The target is a stress responsive A/B barrel domain from Bacteroidia, and the starting design is a 94-residue helical minibinder. Every structure and binding outcome here is a computer prediction, not a measurement.

Target sequence: MIKHLVLFKLKAFATEAAKTAKLNEIKKSLEALPATIKVIKSLEVGINVNPDEDYDIALSVEVETMDDLEIYAKHPDHVACGAILRAVMQSRACVDYLI

Starting design: SGYSPADEAEDEMVIYMLAAMLRRLGRLMDQERYREALELIDEIFELADMLLEEARRRGAPEYYKDALEYIMEFLEYMGKRAEELEREQRAQQQ

Folding the sequences together gives this model.
């Protein structure tokens, strides 16, 4: 089993309300992926609640193998999410590890 | 700079439109409708290429051009994959 753990930081928004709305939209988009990407064994999205931490949202995905991770990454629905994120993302960090 | 909040909103709307087309492509692939998927791939690719040319001419922000390039690279991969699957599907229908 592979855990794919990704942290995203969004770029600046004019208001906190606009940023919160965008984070909730991204969360919804990512949470829709298991319905169509069957290699996903589990998926969780968490929005940061600690104002002292810099990253805004965490994605945790479990797939069985590194080959399945590639299937996930190259699925059109995942690429759609990736394109949206690229429009608002300032930085991204990722680690893939065995569980 | 000459990049207003209205310009940013329009570029973001373009990305959402392309994302919706990619999700439709996902449905076609899941339904094994590979000829229709190939037609849609061509349509998205032509559109993204035109948008990228326009973005380069007006000096659009890097994030917007990066998103368009990301989509185009994916469609090159998916085009090859869809052609392989379409060929296999035709062979099985004989």
């Amino acid at each position: 089993m592979i855990k794919h753990l990704v942290l995203f930081k969004l770029k600046a928004f004019a208001t906190e309300a606009a940023k919160t709305a965008k984070l909730n939209e991204i969360k919804k988009s990512l949470e829709a992926l298991p319905a169509t990407i069957k290699v996903i064994k589990s998926l969780e999205v968490g929005i940061n609640v600690n104002p002292d931490e810099d990253y805004d949202i965490a994605l945790s995905v479990e797939v069985e193998t590194m080959d399945d991770l590639e299937i996930y990454a190259k699925h059109p629905d995942h690429v759609a999410c990736g394109a949206i994120l690229r429009a608002v993302m300032q930085s991204r960090a990722c680690v893939d590890y065995l569980i | 700079s000459g990049y207003s909040p209205a310009d940013e909103a329009e570029d973001e709307m373009v990305i959402y439109m392309l994302a919706a087309m990619l999700r439709r492509l996902g449905r076609l692939m899941d339904q094994e409708r590979y000829r229709e998927a190939l037609e849609l791939i061509d349509e998205i690719f032509e559109l993204a290429d035109m948008l990228l040319e326009e973005a380069r001419r007006r000096g659009a922000p890097e994030y917007y051009k990066d998103a368009l390039e990301y989509i185009m690279e994916f469609l090159e991969y998916m085009g090859k994959r869809a052609e392989e699957l379409e060929r296999e599907q035709r062979a099985q229908q004989q």

The binder sets its first and third helices against a mostly helical face of the target, running from K74 to A87. From helix 1, I15, A19, L22, R23 and L25 cover the target's P76, V79, A80, A83 and I84. From helix 3, Y63, Y70, I71, F74, Y77 and M78 spread along the same face. Around the edges, the binder's E8, E12 and R27 form salt bridges with the target's K11, K22 and D77, respectively. Edits always refer to binder residues.

## Round 1: D66Y

Relative to the starting design, would D66Y be expected to raise or lower binding? Lower it, most likely, and by a lot.

D66, on helix 3, only grazes the target's R86, whereas tyrosine rests against it. The added contact does not explain the drop. One possibility is that a negative charge suits the neighborhood of this arginine better than a bulky ring.

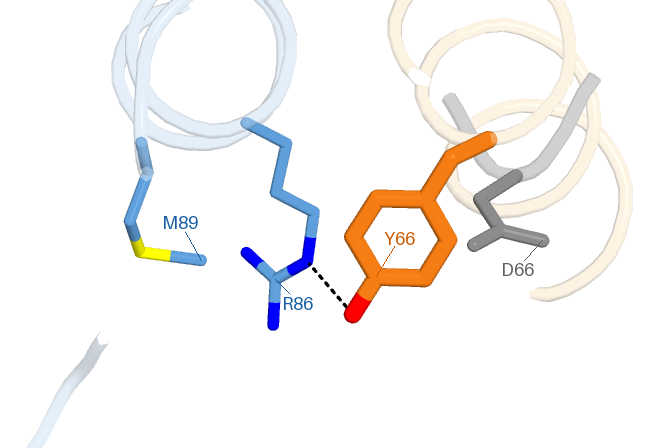
D66Y beside the target's R86 and M89, with the old side chain in gray, the new one in orange and target residues in blue. Each close-up shows one of several predicted models, with close polar atoms joined by dashes; the description keeps to bonds found in a majority of the models.

## Round 2: G26P

Is G26P predicted to improve binding? No, it makes predicted binding much worse.

G26, on helix 1, lies just within reach of the target's P76 and D77. Proline presses against the target's H75 and P76, while the binder loses R27's salt bridge to D77 and L22's contact with V79. Proline probably crowds this close approach, and it may also distort the helix.

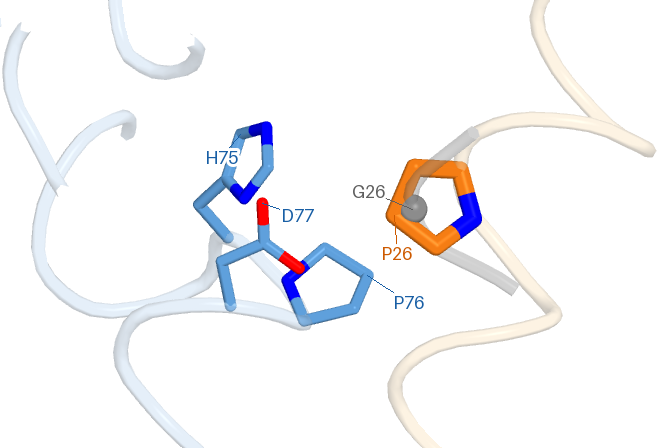
G26P with the target's H75, P76 and D77.

## Round 3: R23W, G26H and Y63I

Does the combination of R23W, G26H and Y63I belong with the stronger binders, the weaker ones or the unchanged? It is predicted to be a far weaker binder.

Beforehand, R23 lies against the target's A80, G26 skims P76 and D77, and Y63 on helix 3 meets A87. Afterward, no reliable bound arrangement emerges. Crowding at position 26 is plausible, but the blame cannot be divided among the edits.

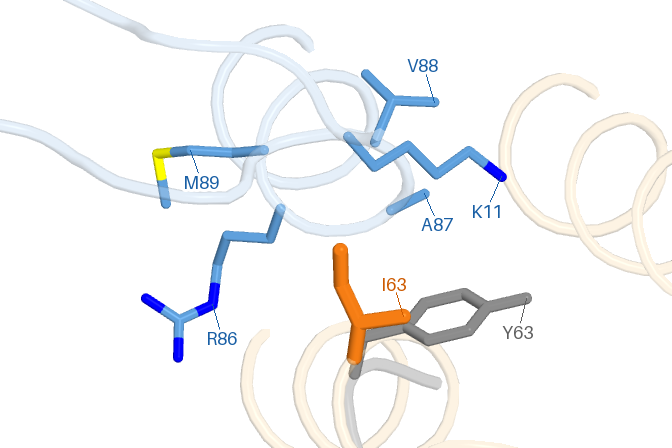
Y63I with the target's K11, R86, A87, V88 and M89.

## Round 4: G26M

What is the verdict on G26M: tighter, looser or the same? Much looser, by prediction.

Replacing glycine with methionine is enough to leave the binder's placement uncertain. Even a flexible side chain seems hard to fit where helix 1 passes the target's P76 and D77.

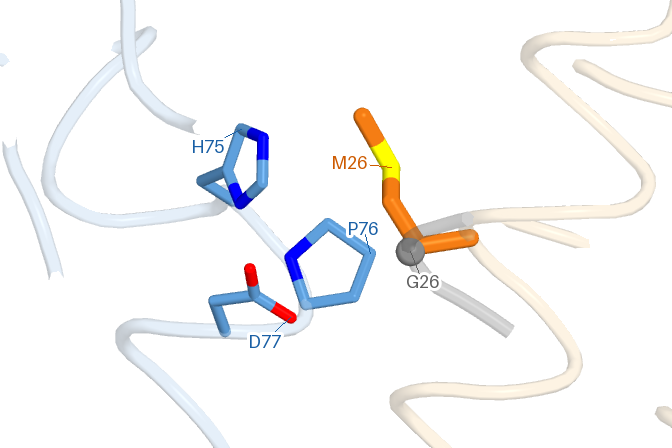
G26M near the target's H75, P76 and D77.

## Round 5: Y77F

Should Y77F raise or lower binding? Neither; it would likely leave binding about unchanged.

Both rings on helix 3 lean on the target's K74, whose long hydrocarbon stem offers a nonpolar surface. The tyrosine hydroxyl appears dispensable. With no clear gain, the starting design remains the current lead.

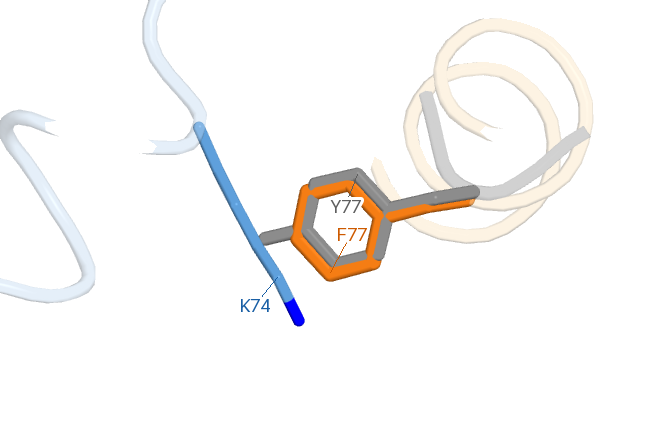
Y77F beside the target's K74.

## Round 6: Y70N

Does Y70N improve modelled binding? No, it makes it worse.

Y70, on helix 3, spans the target's V79, G82, A83 and R86, but asparagine reaches only R86. The binder's D30 gains a hydrogen bond to the target's H75, while the E12 salt bridge and I71's contact with A83 disappear. A small polar side chain probably leaves bare a shallow patch that the ring covers well.

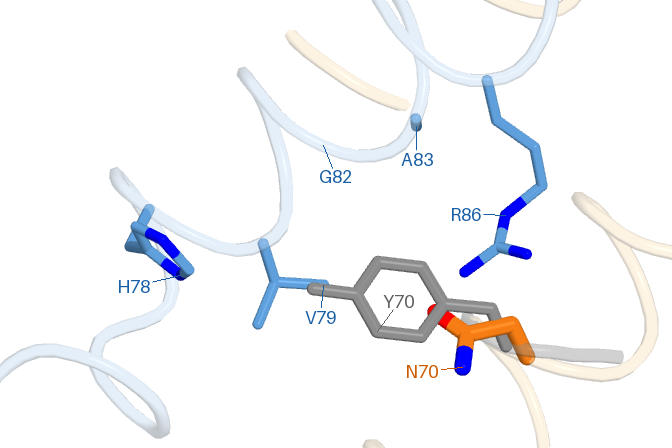
Y70N with the target's H78, V79, G82, A83 and R86.

## Round 7: Y16D

Which bin fits Y16D: stronger, weaker or no change? Stronger, in the prediction.

Y16, on helix 1, hydrogen-bonds to the target's K22 and E25 and rests against E25 and I84. Aspartate gives this up and puts a negative charge near E25, which looks unfavorable. Elsewhere, however, the binder's D30 gains a hydrogen bond to the target's H75, Y63 reaches K11, and A67 meets A87. Removing the large ring may let the whole binder settle better. The Y16D design becomes the current lead.

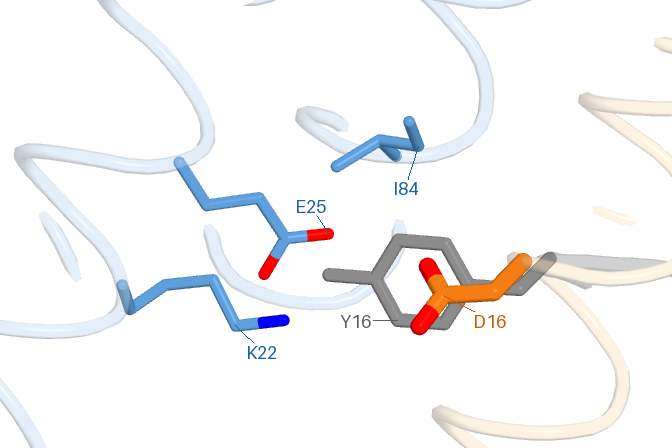
Y16D with the target's K22, E25 and I84.

## Round 8: Y77L

Is binding tighter, looser or the same with Y77L? It is predicted to be much looser than in the current lead.

Leucine fails to keep tyrosine's contact with the target's K74, and the binder's newly gained D30 and A67 contacts vanish too. Since phenylalanine is tolerated here, the reach and flat face of an aromatic ring seem to matter more than being nonpolar.

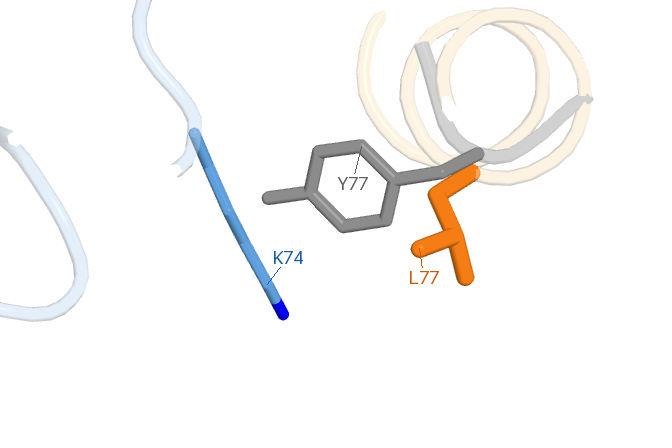
Y77L beside the target's K74.

## Round 9: L25F, D66N and I71Y

Would L25F, D66N and I71Y together be expected to raise or lower binding? Lower it sharply, most likely.

Each position keeps its partner on the target: 25 against P76, 66 faintly against R86, and 71 against A83. The binder's L22 gains contact with P76, but M78 loses it, and D30's hydrogen bond goes. The larger rings may push the helices out of position, though the lost charge at 66 could also contribute.

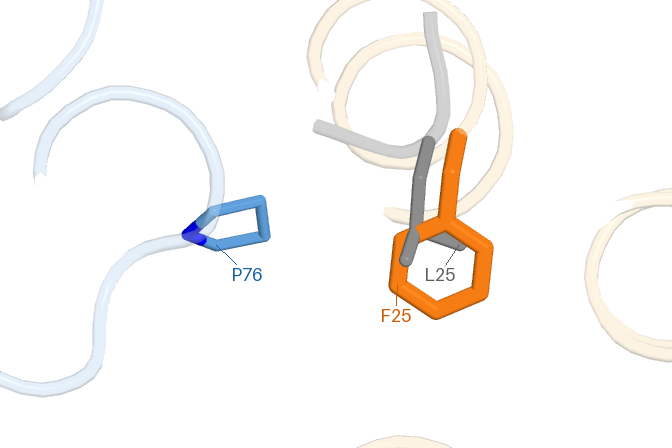
L25F against the target's P76.

## Round 10: A19G, L22F and F74V

Are A19G, L22F and F74V predicted to improve binding? No, together they make it much worse.

A19 sits against the target's A80 and I84, while glycine hardly reaches A80. Phenylalanine at 22 adds P76 to leucine's partners, V79 and A80. Valine at 74 keeps V79 but lets go of the target's K74 and P76. The binder's D30, A67 and Y70 also lose contacts. The extra bulk at 22 apparently cannot offset what is removed, although no edit is tested alone.

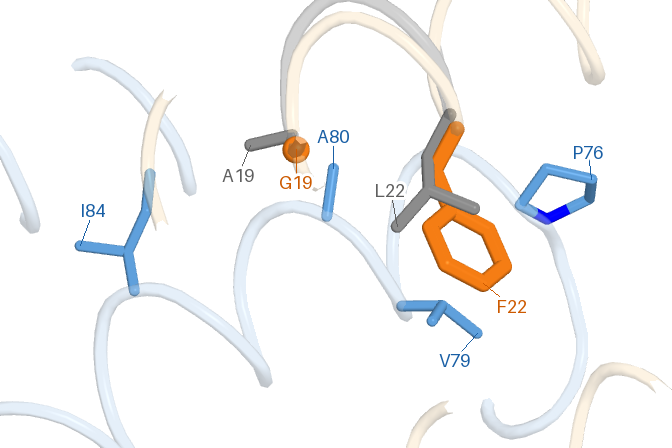
L22F and A19G with the target's P76, V79, A80 and I84.

## Round 11: G26A

Does G26A sort as stronger, weaker or unchanged? Weaker, as modelled.

Glycine lightly brushes the target's H75, P76 and D77. Alanine's methyl group bears on P76, while the binder's L25 loses that residue and D30 loses H75. Alanine normally favors a helix more than glycine does, so the likely problem is space: even a methyl seems to hold the two proteins apart.

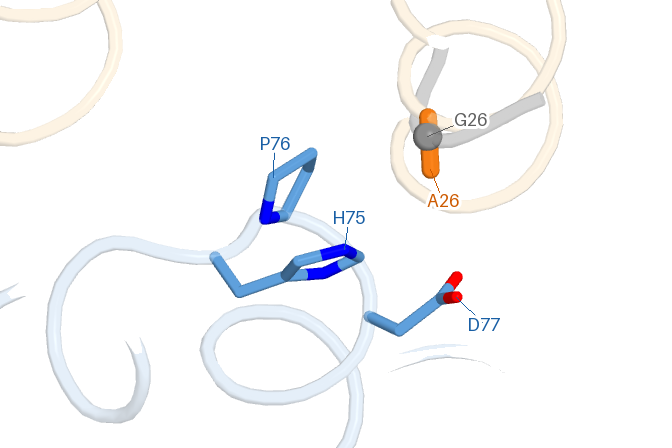
G26A with the target's H75, P76 and D77.

## Round 12: R23K, D42K and F74Y

What is the verdict on R23K, D42K and F74Y together: tighter, looser or the same? Tighter, by prediction.

Lysine at 23 touches the target's A80 as arginine does. Position 42, on helix 2, has no lasting contact with the target before or after. Tyrosine at 74 retains phenylalanine's contacts with the target's K74, P76 and V79 and adds a hydrogen bond to the backbone of K74. That bond is an attractive explanation, but the round does not isolate it. All three edits enter the current lead.

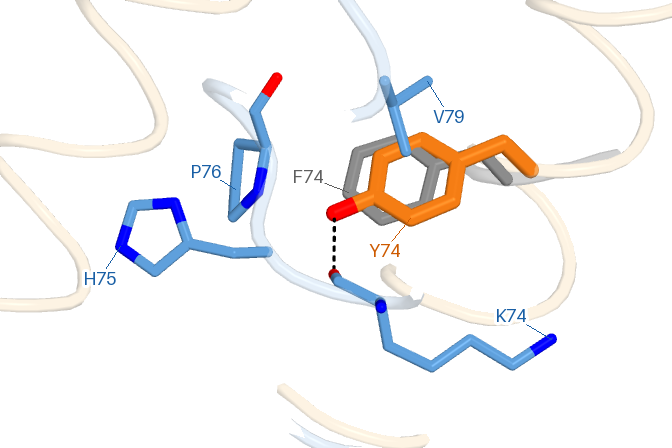
F74Y with the target's K74, H75, P76 and V79.

## Round 13: K23R

Relative to the current lead, should K23R raise or lower binding? Raise it, most likely.

Both side chains lie against the target's A80, so the contacts do not explain the gain. Arginine's broader tip may simply fit this surface better. The reversal is kept, and it suggests that the previous gain comes from D42K, F74Y or both.

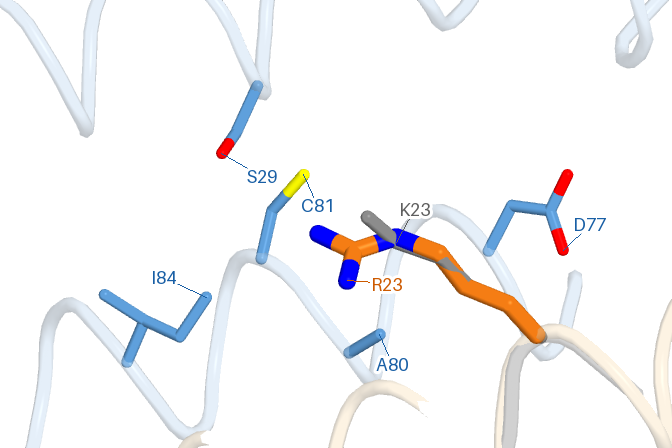
K23R with the target's S29, D77, A80, C81 and I84.

## Round 14: Y70V

Is Y70V expected to improve binding? No, it should make binding worse.

Like asparagine, valine keeps the target's R86 but abandons V79, G82 and A83. The binder also loses Y63's contact with K11 and A67's with A87. Polar and nonpolar replacements both fall short, pointing to the ring's breadth as the useful feature.

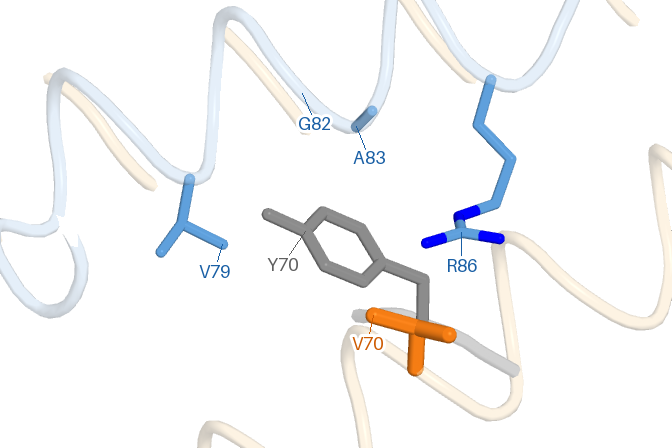
Y70V with the target's V79, G82, A83 and R86.

## Round 15: D16N

Where does D16N fall: stronger, weaker or no change? Essentially no predicted change.

Asparagine removes the like-charge pairing with the target's E25 and only brushes E25 and I84. The charge therefore seems to matter little, supporting the idea that position 16 benefits from being smaller than tyrosine. The current lead keeps D16.

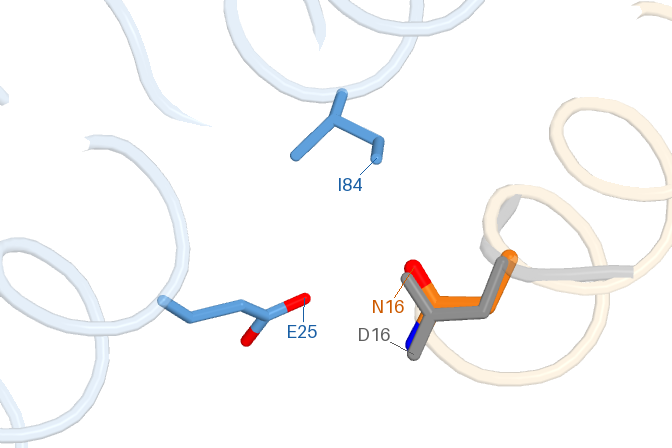
D16N near the target's E25 and I84.

## Round 16: L25F, R27H and Y70R

Do L25F, R27H and Y70R make binding tighter, looser or the same? Far looser, according to the prediction.

Phenylalanine at 25 still meets the target's P76. Histidine at 27 loses arginine's contact with T36 and its salt bridge to D77. Arginine at 70 gives up V79, G82 and A83 and puts positive charge against R86. The binder's L22 also leaves V79, and D30 leaves H75. Several causes are plausible, and their shares are unknown.

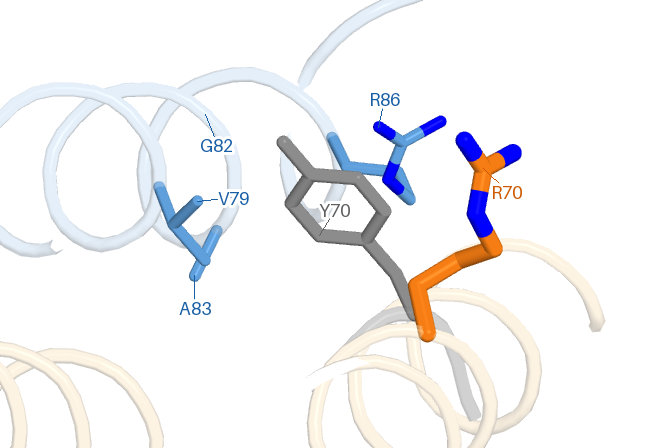
Y70R with the target's V79, G82, A83 and R86.

## Round 17: I71W

Would I71W be expected to raise or lower binding? Lower it substantially, most likely.

Tryptophan touches the target's A83 just as isoleucine does, but the binder's I15 loses I84, A67 loses A87, and Y70 loses V79. The large ring probably acts as a wedge that displaces its neighbors.

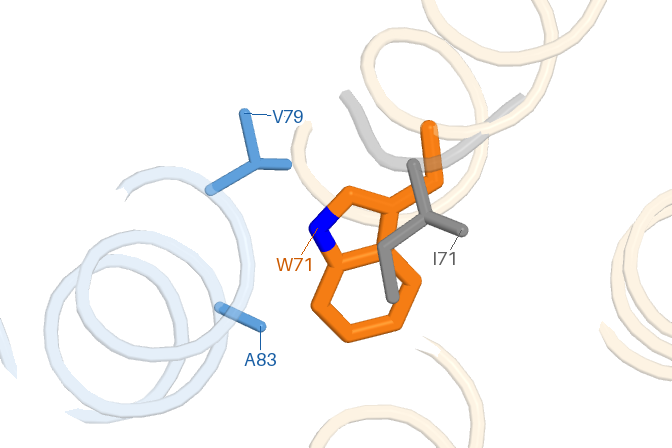
I71W with the target's V79 and A83.

## The final design

The best design overall comes from round 13 and differs from the start by Y16D, D42K and F74Y. Its modelled interface is confident, and its predicted binding is far better than the starting design's.

Final design: SGYSPADEAEDEMVIDMLAAMLRRLGRLMDQERYREALELIKEIFELADMLLEEARRRGAPEYYKDALEYIMEYLEYMGKRAEELEREQRAQQQ

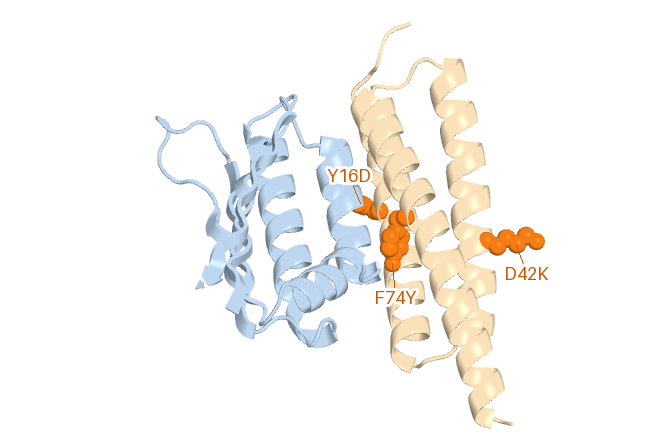
The whole final complex, with the target in pale blue, the binder in pale orange and side chains that differ from the start as orange spheres.

## What this target wants

The predictions favor a close fit over the target's P76, V79, A80, A83, I84 and A87. The binder supplies it with nonpolar I15, A19, L22, L25, A67, I71 and M78, plus glycine at 26, where the surfaces seem to leave no room for a side chain.

They also favor aromatic rings along helix 3: tyrosine at 70 across the patch from V79 to R86, and tyrosine or phenylalanine at 77 against the target's K74. Tyrosine at 74 adds a backbone hydrogen bond, though its benefit is not separated from that of D42K.

At the edges, the predictions prefer arginine to lysine at 23 and a small polar residue to tyrosine at 16. The best design also pairs its E12, R27 and D30 with the target's K22, D77 and H75, respectively.

The edits to avoid, by these predictions, are replacing G26, trading the rings at 70 or 77 for nonaromatic side chains, and putting bulky rings at 66 or 71. An added contact at one position often comes with losses at others, so judge each edit across the whole interface.